Interviewer: A phenylalanine on a helix of our target, corrinoid adenosyltransferase, meets both helices of a 73-residue minibinder.

The target is: MNSVEGKIIVYYGEGEGKTSASIGHAIRMLGHDKKVVILQFMKGRQTTGEYQFLKRVDNIQIHLCGPPVFLKNKESRKMHLKESKDGLKIAHRVLDEKQADLLVLDEILYAVKFGLLTEDDVLELLEKRGCTAIILSGREPGDRIIEMADIVTHMERIKYHQDKLGGATSMIEY

The starting binder is: NKEEEEEEIEKEYQKVMEELDKIFAELFKFVLKNVKDKELKVELLLYIFFIYEEITEKVSKVFEKIFEKLEKQ

This is the structural model for those sequences.
């Protein structure tokens, strides 16, 4: 009997591809009547963008897990530390109470990069996920996270150039 | 003063964006509740999301042009 463990997906790199991919998974889950929780790390305010109307939809919860200030000094760092750790507590509660079929930890890997969370903090969530699928995003993950992940995608911004005769002159093959 | 004008325009921008959020959320909820075929449901939800992104981007550009003109005065 195989355990039906949730998939672990990592999106890292530059640009909007990470967010678009994560939202695509969320919408597919909602279309299958599944529950989604999205935690946005290092963000304290989202006034516009792709998540705004989704906040009004049933079966999806979206949480801001950062203060509305840039990380630039001891005071802002202390606020970011608190908000990141509070986000981690929410993530644990979501998993412990089985609140979601998909948990998106948006930009959590940048929180690790800046020392607001540790790689071990993330690994603990992954290990206890059960049937909950998890998406991580941000910067390049450490080797231990890569080893646990089912899918790891590096998203690279490639300038698109089209000549006068029409047609794509580049493809995303890297 | 100019600061008060900018604050009023920002409030109007947020009001417009909130109304767009409500409209698209209602359409999204309608599809979630009433479309039974899961593949079609996912397709329609994705269409709604992409339309929302395009419209909100274009609305934002209208307000950016208004702010740019005020800054140049």
């Amino acid at each position: 009997m195989n355990s039906v463990e949730g998939k672990i997906i990592v999106y890292y790199g530059e640009g909007e591809g990470k967010t678009s991919a994560s939202i695509g998974h969320a919408i597919r889950m909602l279309g299958h009547d599944k529950k989604v929780v999205i935690l946005q790390f290092m963000k304290g305010r989202q006034t516009t963008g792709e998540y705004q109307f989704l906040k009004r939809v049933d079966n999806i919860q979206i949480h801001l897990c950062g203060p509305p200030v840039f990380l630039k000094n001891k005071e802002s760092r202390k606020m970011h530390l608190k908000e990141s750790k509070d986000g981690l507590k929410i993530a644990h509660r979501v998993l412990d109470e089985k609140q979601a079929d998909l948990l998106v930890l948006d930009e959590i890997l940048y929180a690790v990069k800046f020392g607001l969370l540790t790689e071990d903090d993330v690994l603990e969530l992954l290990e206890k996920r059960g049937c909950t699928a998890i998406i991580l995003s941000g910067r390049e993950p450490g080797d231990r996270i890569i080893e646990m992940a089912d899918i790891v995608t590096h998203m690279e911004r490639i300038k698109y150039h089209q000549d006068k005769l029409g047609g794509a002159t580049s493809m995303i093959e890297y | 003063n100019k600061e008060e004008e900018e604050e009023e325009i920002e409030k109007e921008y947020q009001k417009v964006m909130e109304e767009l959020d409500k409209i698209f959320a209602e359409l999204f909820k309608f599809v979630l509740k009433n479309v039974k075929d899961k593949e079609l449901k996912v397709e329609l939800l994705l269409y709604i999301f992409f339309i929302y992104e395009e419209i909100t981007e274009k609305v934002s550009k209208v307000f950016e042009k208004i702010f740019e003109k005020l800054e140049k005065q």

How do they fit together?

Designer: Every structure and binding effect here is a computed prediction, not a measurement. That phenylalanine, target F53, forms a hydrophobic patch with target I27, L54 and V57. Target R56 lies against the binder's first helix, and target G31, H32 and D33 against its second.

Interviewer: Binder K38 rests on target H32, while binder Y52 touches target F53 and hydrogen-bonds to the target's G49 backbone. Does the K38->Y, Y52->D mutant enhance binding?

Designer: No, predicted binding is essentially unaltered, so the start remains the parent, the design we build on. Both new residues keep a contact, with target H32 and F53 respectively. The hydrogen bond goes, but binder T56 reaches target G49, perhaps compensating.

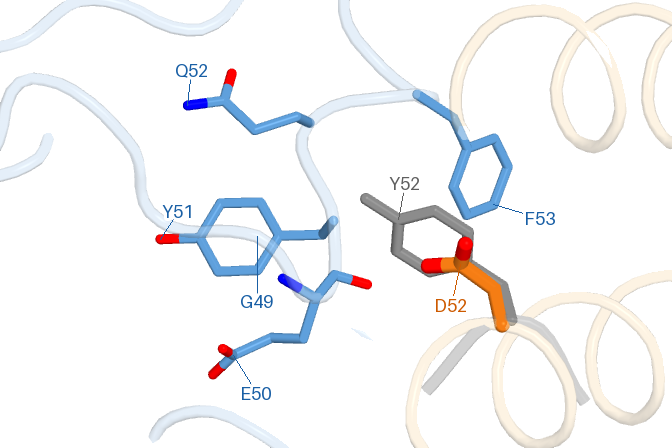
Binder Y52->D beside target G49, E50 and F53, with the old side chain gray, the new one orange and target residues blue. Dashes in these pictures mark polar contacts in a single prediction; the text follows the consensus of the predictions, so the two can differ.

Interviewer: Binder K41 touches target G31 and forms a salt bridge with target D33; binder L46 contacts target I27. Is K41->W with L46->F a gain or a loss?

Designer: Seemingly a large loss in predicted binding, with no reliable placement of the binder. Tryptophan cannot make that salt bridge, a plausible cause, though the two substitutions aren't separated.

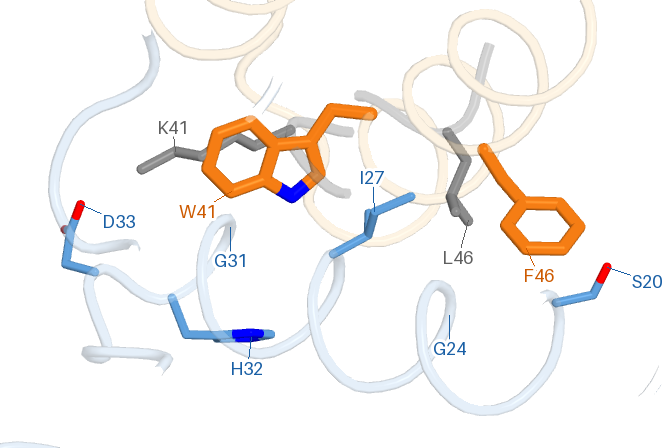
Binder K41->W and L46->F with target G24, I27, G31 and D33.

Interviewer: Binder L45 and L46, on the second helix, both lean on target I27. So if I introduce L45->Y and L46->V, does binding go down?

Designer: Yes, it's predicted to drop sharply, leaving no trustworthy pose. Tyrosine might crowd the interface while the shorter valine leaves a gap.

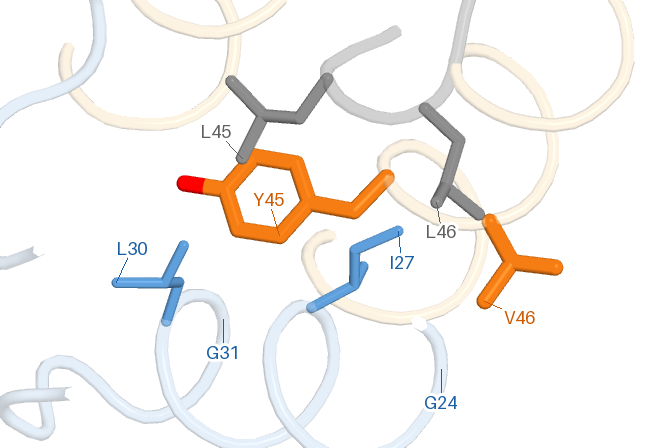
Binder L45->Y and L46->V with target G24, I27, L30 and G31.

Interviewer: Back to binder K41, the partner of target G31 and D33. Is K41->R an upgrade over the parent?

Designer: Yes, it's a predicted upgrade, and becomes the parent. Arginine keeps both contacts and adds a hydrogen bond to the target's G31 backbone. Its guanidinium group can serve several acceptors at once, which probably outweighs the packing that binder L32 and L45 lose as the pose shifts.

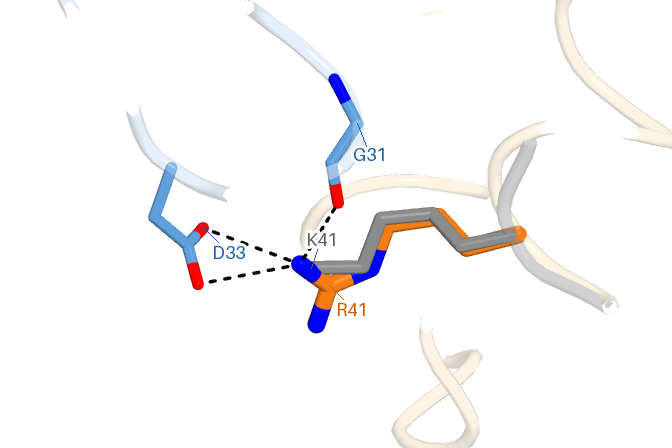
Binder K41->R with target G31 and D33, the old binder laid onto the new pose.

Interviewer: On the first helix, binder F28 nestles among target I27, F53, L54 and V57, and binder K29 hydrogen-bonds to the target's R56 backbone. Does F28->Q with K29->H enhance binding?

Designer: No, it greatly reduces predicted binding. The binder shifts, glutamine holds only target F53, with a bond to its backbone, and histidine merely grazes target R56 and D58. A polar group probably suits this greasy patch poorly, though losing the lysine's bond may also matter.

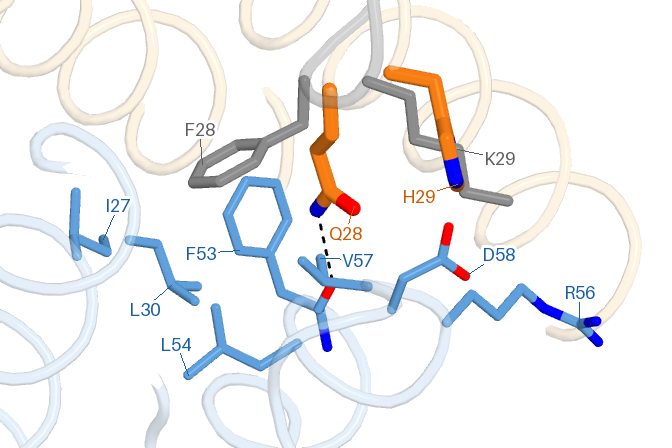
Binder F28->Q and K29->H with target I27, F53, L54, R56 and V57.

Interviewer: Binder S60, further along the second helix, has no lasting contact with the target. Is S60->Q a gain or a loss, in your view?

Designer: Seemingly neither; a predicted wash. Glutamine is longer but finds no steady partner either.

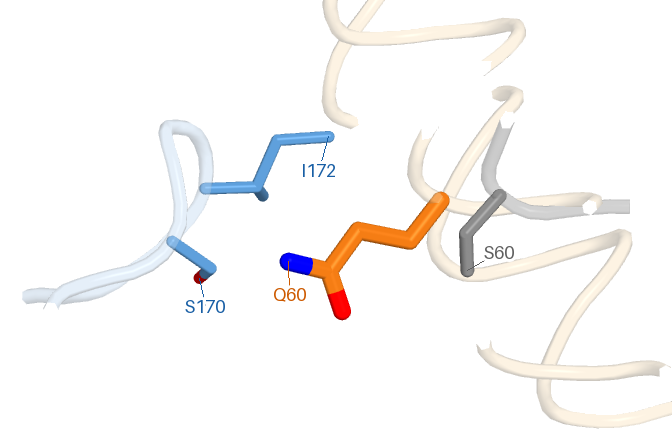
Binder S60->Q with target S170 and I172.

Interviewer: Binder F24 and Y52 both touch target F53, and the tyrosine also bonds to target G49. If I introduce F24->A and Y52->T, does binding go down?

Designer: No, it holds steady in the prediction. The pose shifts, both smaller residues still reach target F53, and binder L45 and T56 pick up target I27 and G49. That repacking may offset losing two rings.

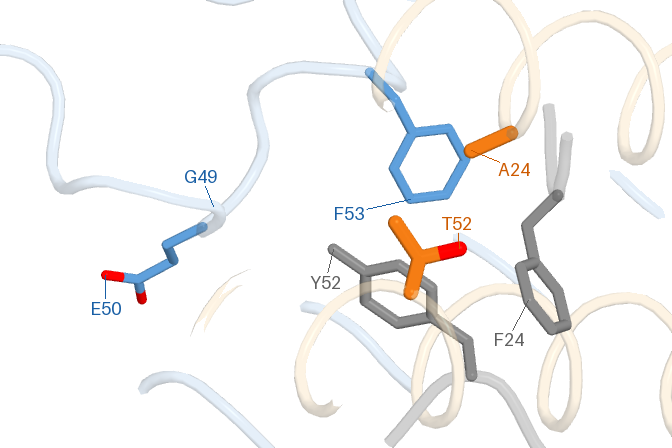
Binder F24->A and Y52->T with target G49, E50 and F53.

Interviewer: In the parent, binder L45 only brushes target I27 and G31. Is L45->M an upgrade?

Designer: No, it's a predicted sideways move, so leucine stays. Flexible methionine settles against target I27, L30 and G31, but the contacts don't explain why that brings no benefit.

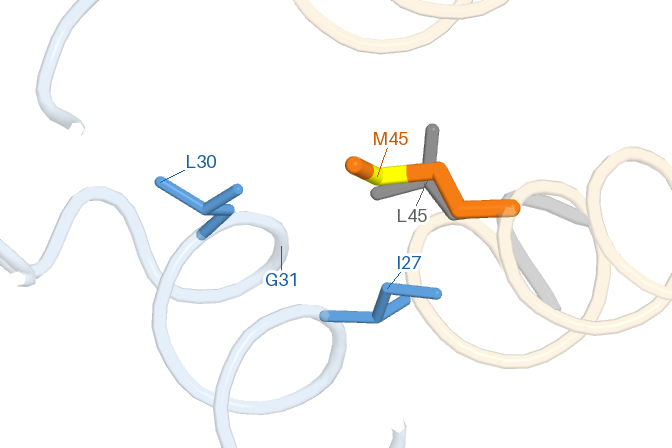
Binder L45->M with target I27, L30 and G31.

Interviewer: Binder K22 lies against target R56, and binder R41 links target G31 and D33. Does the K22->I, R41->E mutant enhance binding?

Designer: No, it severely reduces predicted binding, and no dependable pose emerges. Glutamate would put a negative charge beside target D33, so repulsion is a likely cause, though the isoleucine could contribute.

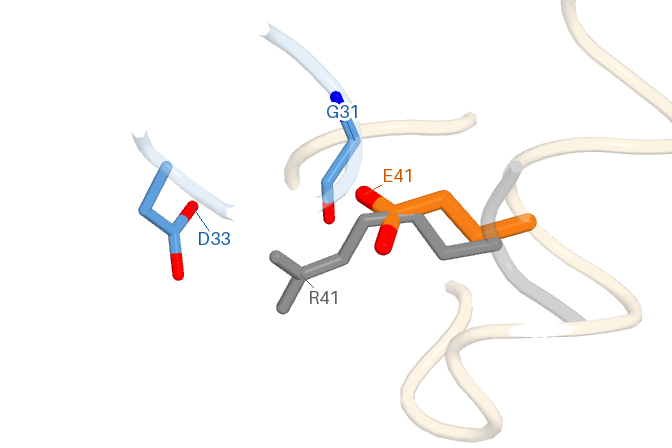
Binder R41->E with target G31 and D33.

Interviewer: Binder Y13 skims target M171, while binder K38 touches target H32 and now pairs with target D33. Is Y13->F with K38->P a gain or a loss?

Designer: A wash, by the prediction. Phenylalanine has no stable contact, and proline keeps target H32 without the salt bridge. Proline is often tolerated near a helix's start, and binder R41 may be partner enough for target D33.

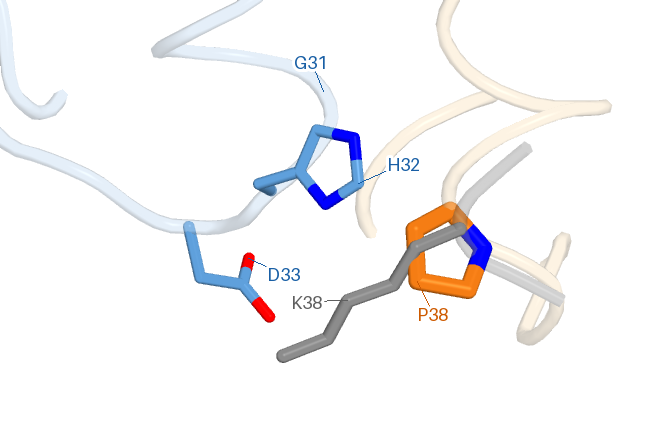
Binder K38->P with target G31, H32 and D33.

Interviewer: Binder E10 hardly reaches target M171, and binder F28 sits in the hydrophobic patch. So with E10->I and F28->L, does binding go down?

Designer: Yes, predicted binding drops. Isoleucine finds no steady partner, and leucine retains target F53 and V57 but loses target I27 and L54. The pose shifts, and binder E18's salt bridge to target R56 breaks. Leucine may be too small for the patch, although its effect isn't isolated.

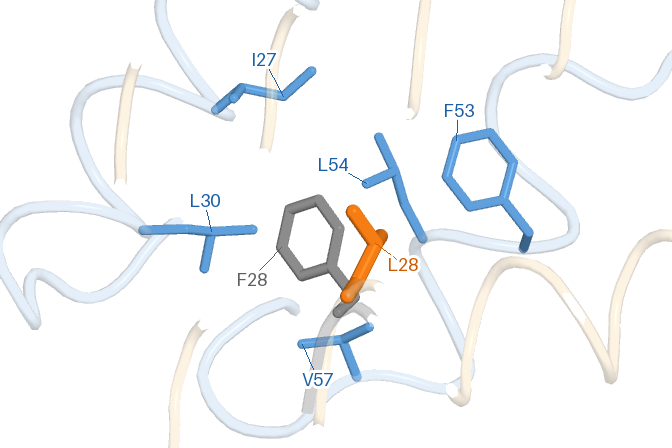
Binder F28->L with target I27, F53, L54 and V57.

Interviewer: Binder L46 still rests on target I27. Is L46->M an upgrade over the parent?

Designer: No, the computed result is a sideways move. Methionine touches that same residue, and binder L45 regains it too. One medium-sized hydrophobic side chain seems to stand in for another.

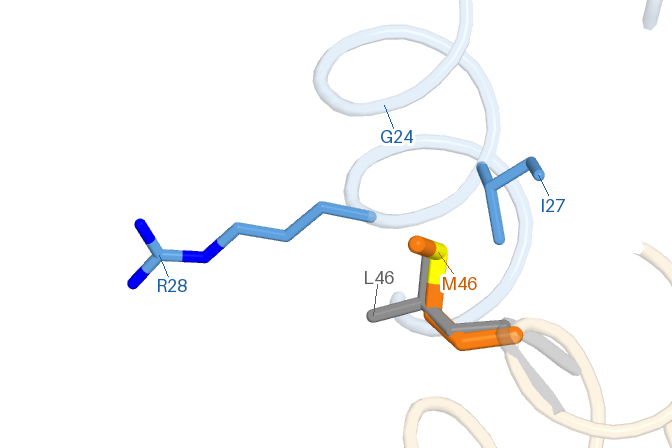
Binder L46->M with target G24, I27 and R28.

Interviewer: Binder A25 contacts target F53 and R56, while binder L32 grazes target L30, G31 and V57. Does A25->L with L32->V enhance binding?

Designer: No, modelled binding is about the same. Leucine adds target V57, and valine makes no lasting contact. Binder D21, K22 and F28 each lose a contact while others gain, so the packing may simply be redistributed.

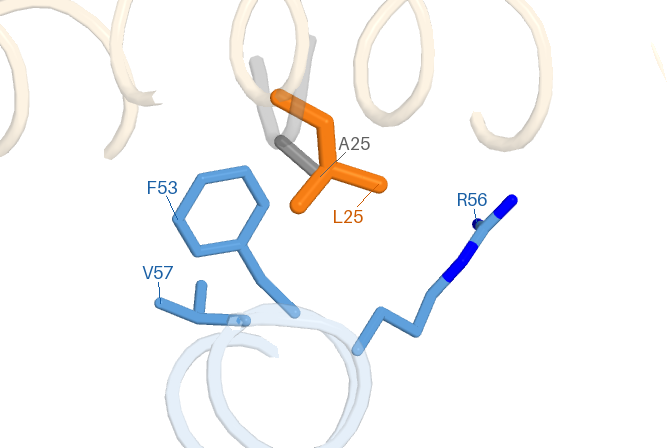
Binder A25->L with target F53, R56 and V57.

Interviewer: Binder V42 sits against target R28 and G31, and binder Y13 just brushes target M171. Is Y13->I with V42->N a gain or a loss?

Designer: Seemingly a heavy loss in predicted binding. Isoleucine has no steady contact. Asparagine keeps target R28 and hydrogen-bonds to target H32, but neither it nor binder R41 packs against target G31, and binder E18's salt bridge goes. My inference is that the surface over this glycine prefers a nonpolar neighbour, though either substitution could contribute.

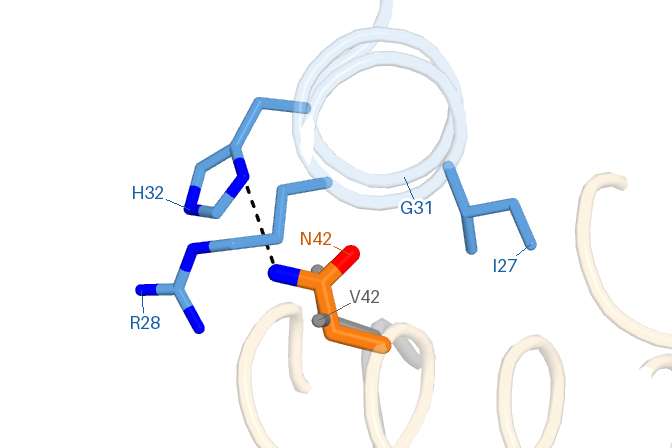
Binder V42->N with target R28, G31 and H32.

Interviewer: Binder D21 touches target Q52 and F53, whereas binder E64 has no regular partner. If I introduce D21->N and E64->K, does binding go down?

Designer: No, it's predicted to go up, and both join R41 in the parent. Asparagine keeps the same neighbours and lysine makes no steady contact, so the contacts don't explain it. Removing two negative charges from an acidic binder might help.

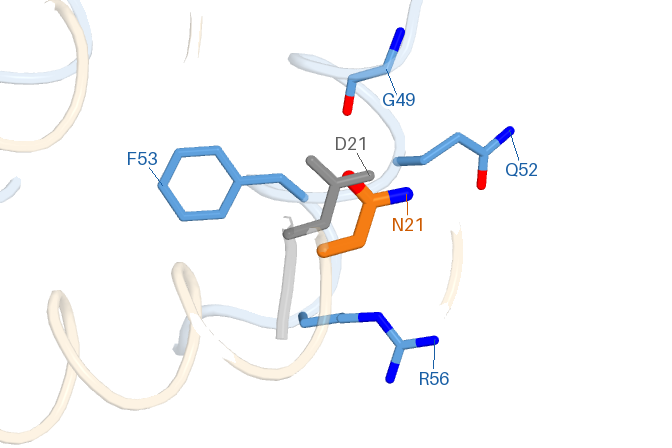
Binder D21->N with target Q52, F53 and R56.

Interviewer: Binder E18 forms a salt bridge with target R56, and binder N21 lies on target Q52 and F53. Is E18->D with N21->D an upgrade?

Designer: No, it's a predicted downgrade, although all those contacts persist. That fits a preference for neutral asparagine over aspartate at binder position 21, but the shorter acid at 18 could also be responsible.

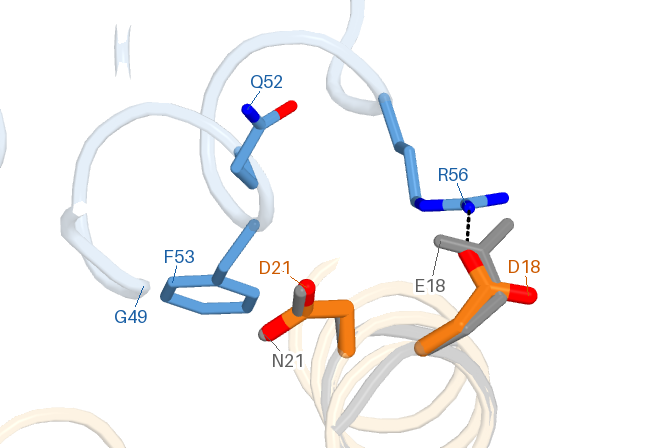
Binder E18->D and N21->D with target Q52, F53 and R56, the old binder laid onto the new pose.

Interviewer: Binder E10 now has no stable contact, and binder L46 touches target I27. Does the E10->L, L46->F mutant enhance binding?

Designer: Yes, it enhances predicted binding and becomes the parent. Phenylalanine spans target G24, I27 and R28, plausibly using the room that glycine leaves. Leucine meets target M171, binder Y13 and K64 reach target I172, and the tyrosine bonds to the target's E173 backbone. Either substitution may drive the gain, which also suggests the earlier loss with L46->F depended on K41->W.

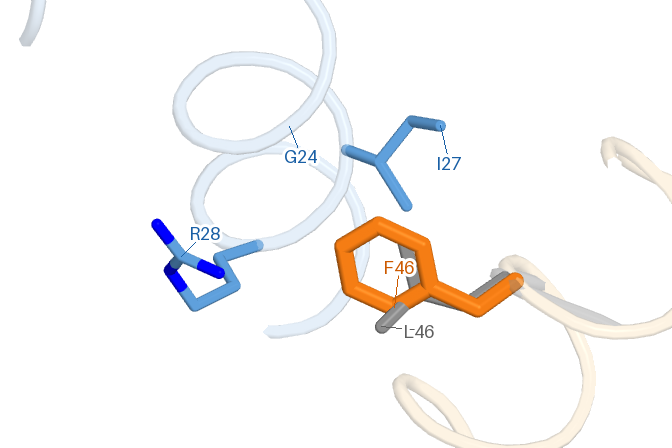
Binder L46->F with target G24, I27 and R28, the old binder laid onto the new pose.

Interviewer: Binder N21 contacts target Q52 and F53; binder Y52 covers target G49, E50 and F53, bonding to the glycine's backbone. Is N21->F with Y52->W a gain or a loss?

Designer: Seemingly a loss, as modelled. Phenylalanine adds target G49 and R56, but tryptophan gives up the hydrogen bond, and binder K22 and E53 lose their packing. Two bulkier side chains may crowd the area around target F53.

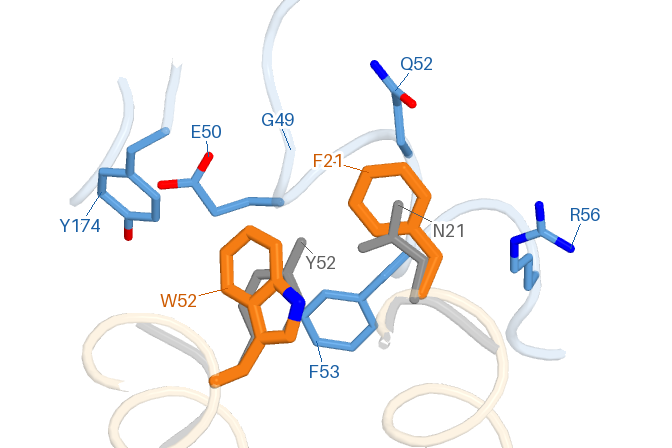
Binder N21->F and Y52->W with target G49, E50, Q52, F53 and R56.

Interviewer: Which design comes out best overall?

Designer: The one carrying E10->L, D21->N, K41->R, L46->F and E64->K. Its predicted binding is far better than the start's, and its interface is modelled with confidence.

Its sequence is: NKEEEEEEILKEYQKVMEELNKIFAELFKFVLKNVKDKELRVELLFYIFFIYEEITEKVSKVFKKIFEKLEKQ

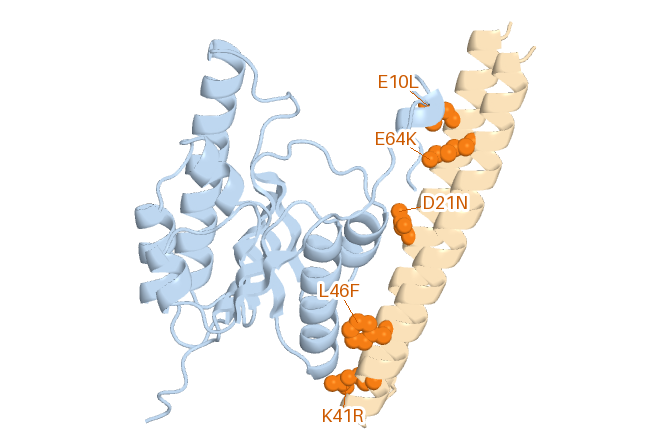
The whole final complex, with the target pale blue, the binder pale orange and side chains that differ from the start as orange spheres.

Interviewer: So what does this target want from a binder?

Designer: The predictions favor an aromatic core, with binder F28 across target I27, F53, L54 and V57, and binder F46 over target G24, I27 and R28. Binder F49 shares that core but is never varied. Beside it, they favor arginine at binder position 41, linking target G31 and D33, the only gain traced to a single substitution, and a compact nonpolar residue at 42.

Paired substitutions point to binder N21, and to binder L10 and K64 near target M171 and I172, where the lysine ends up pairing with target D163. Binder positions 24, 38 and 52 tolerate some quite different side chains.

The predictions argue against a smaller or polar residue at binder position 28, an acid or tryptophan at 41, a polar one at 42, tyrosine at 45 with valine at 46, and extra bulk at 21 and 52 together. All those warnings come from double mutants, so blame on any one position remains an inference.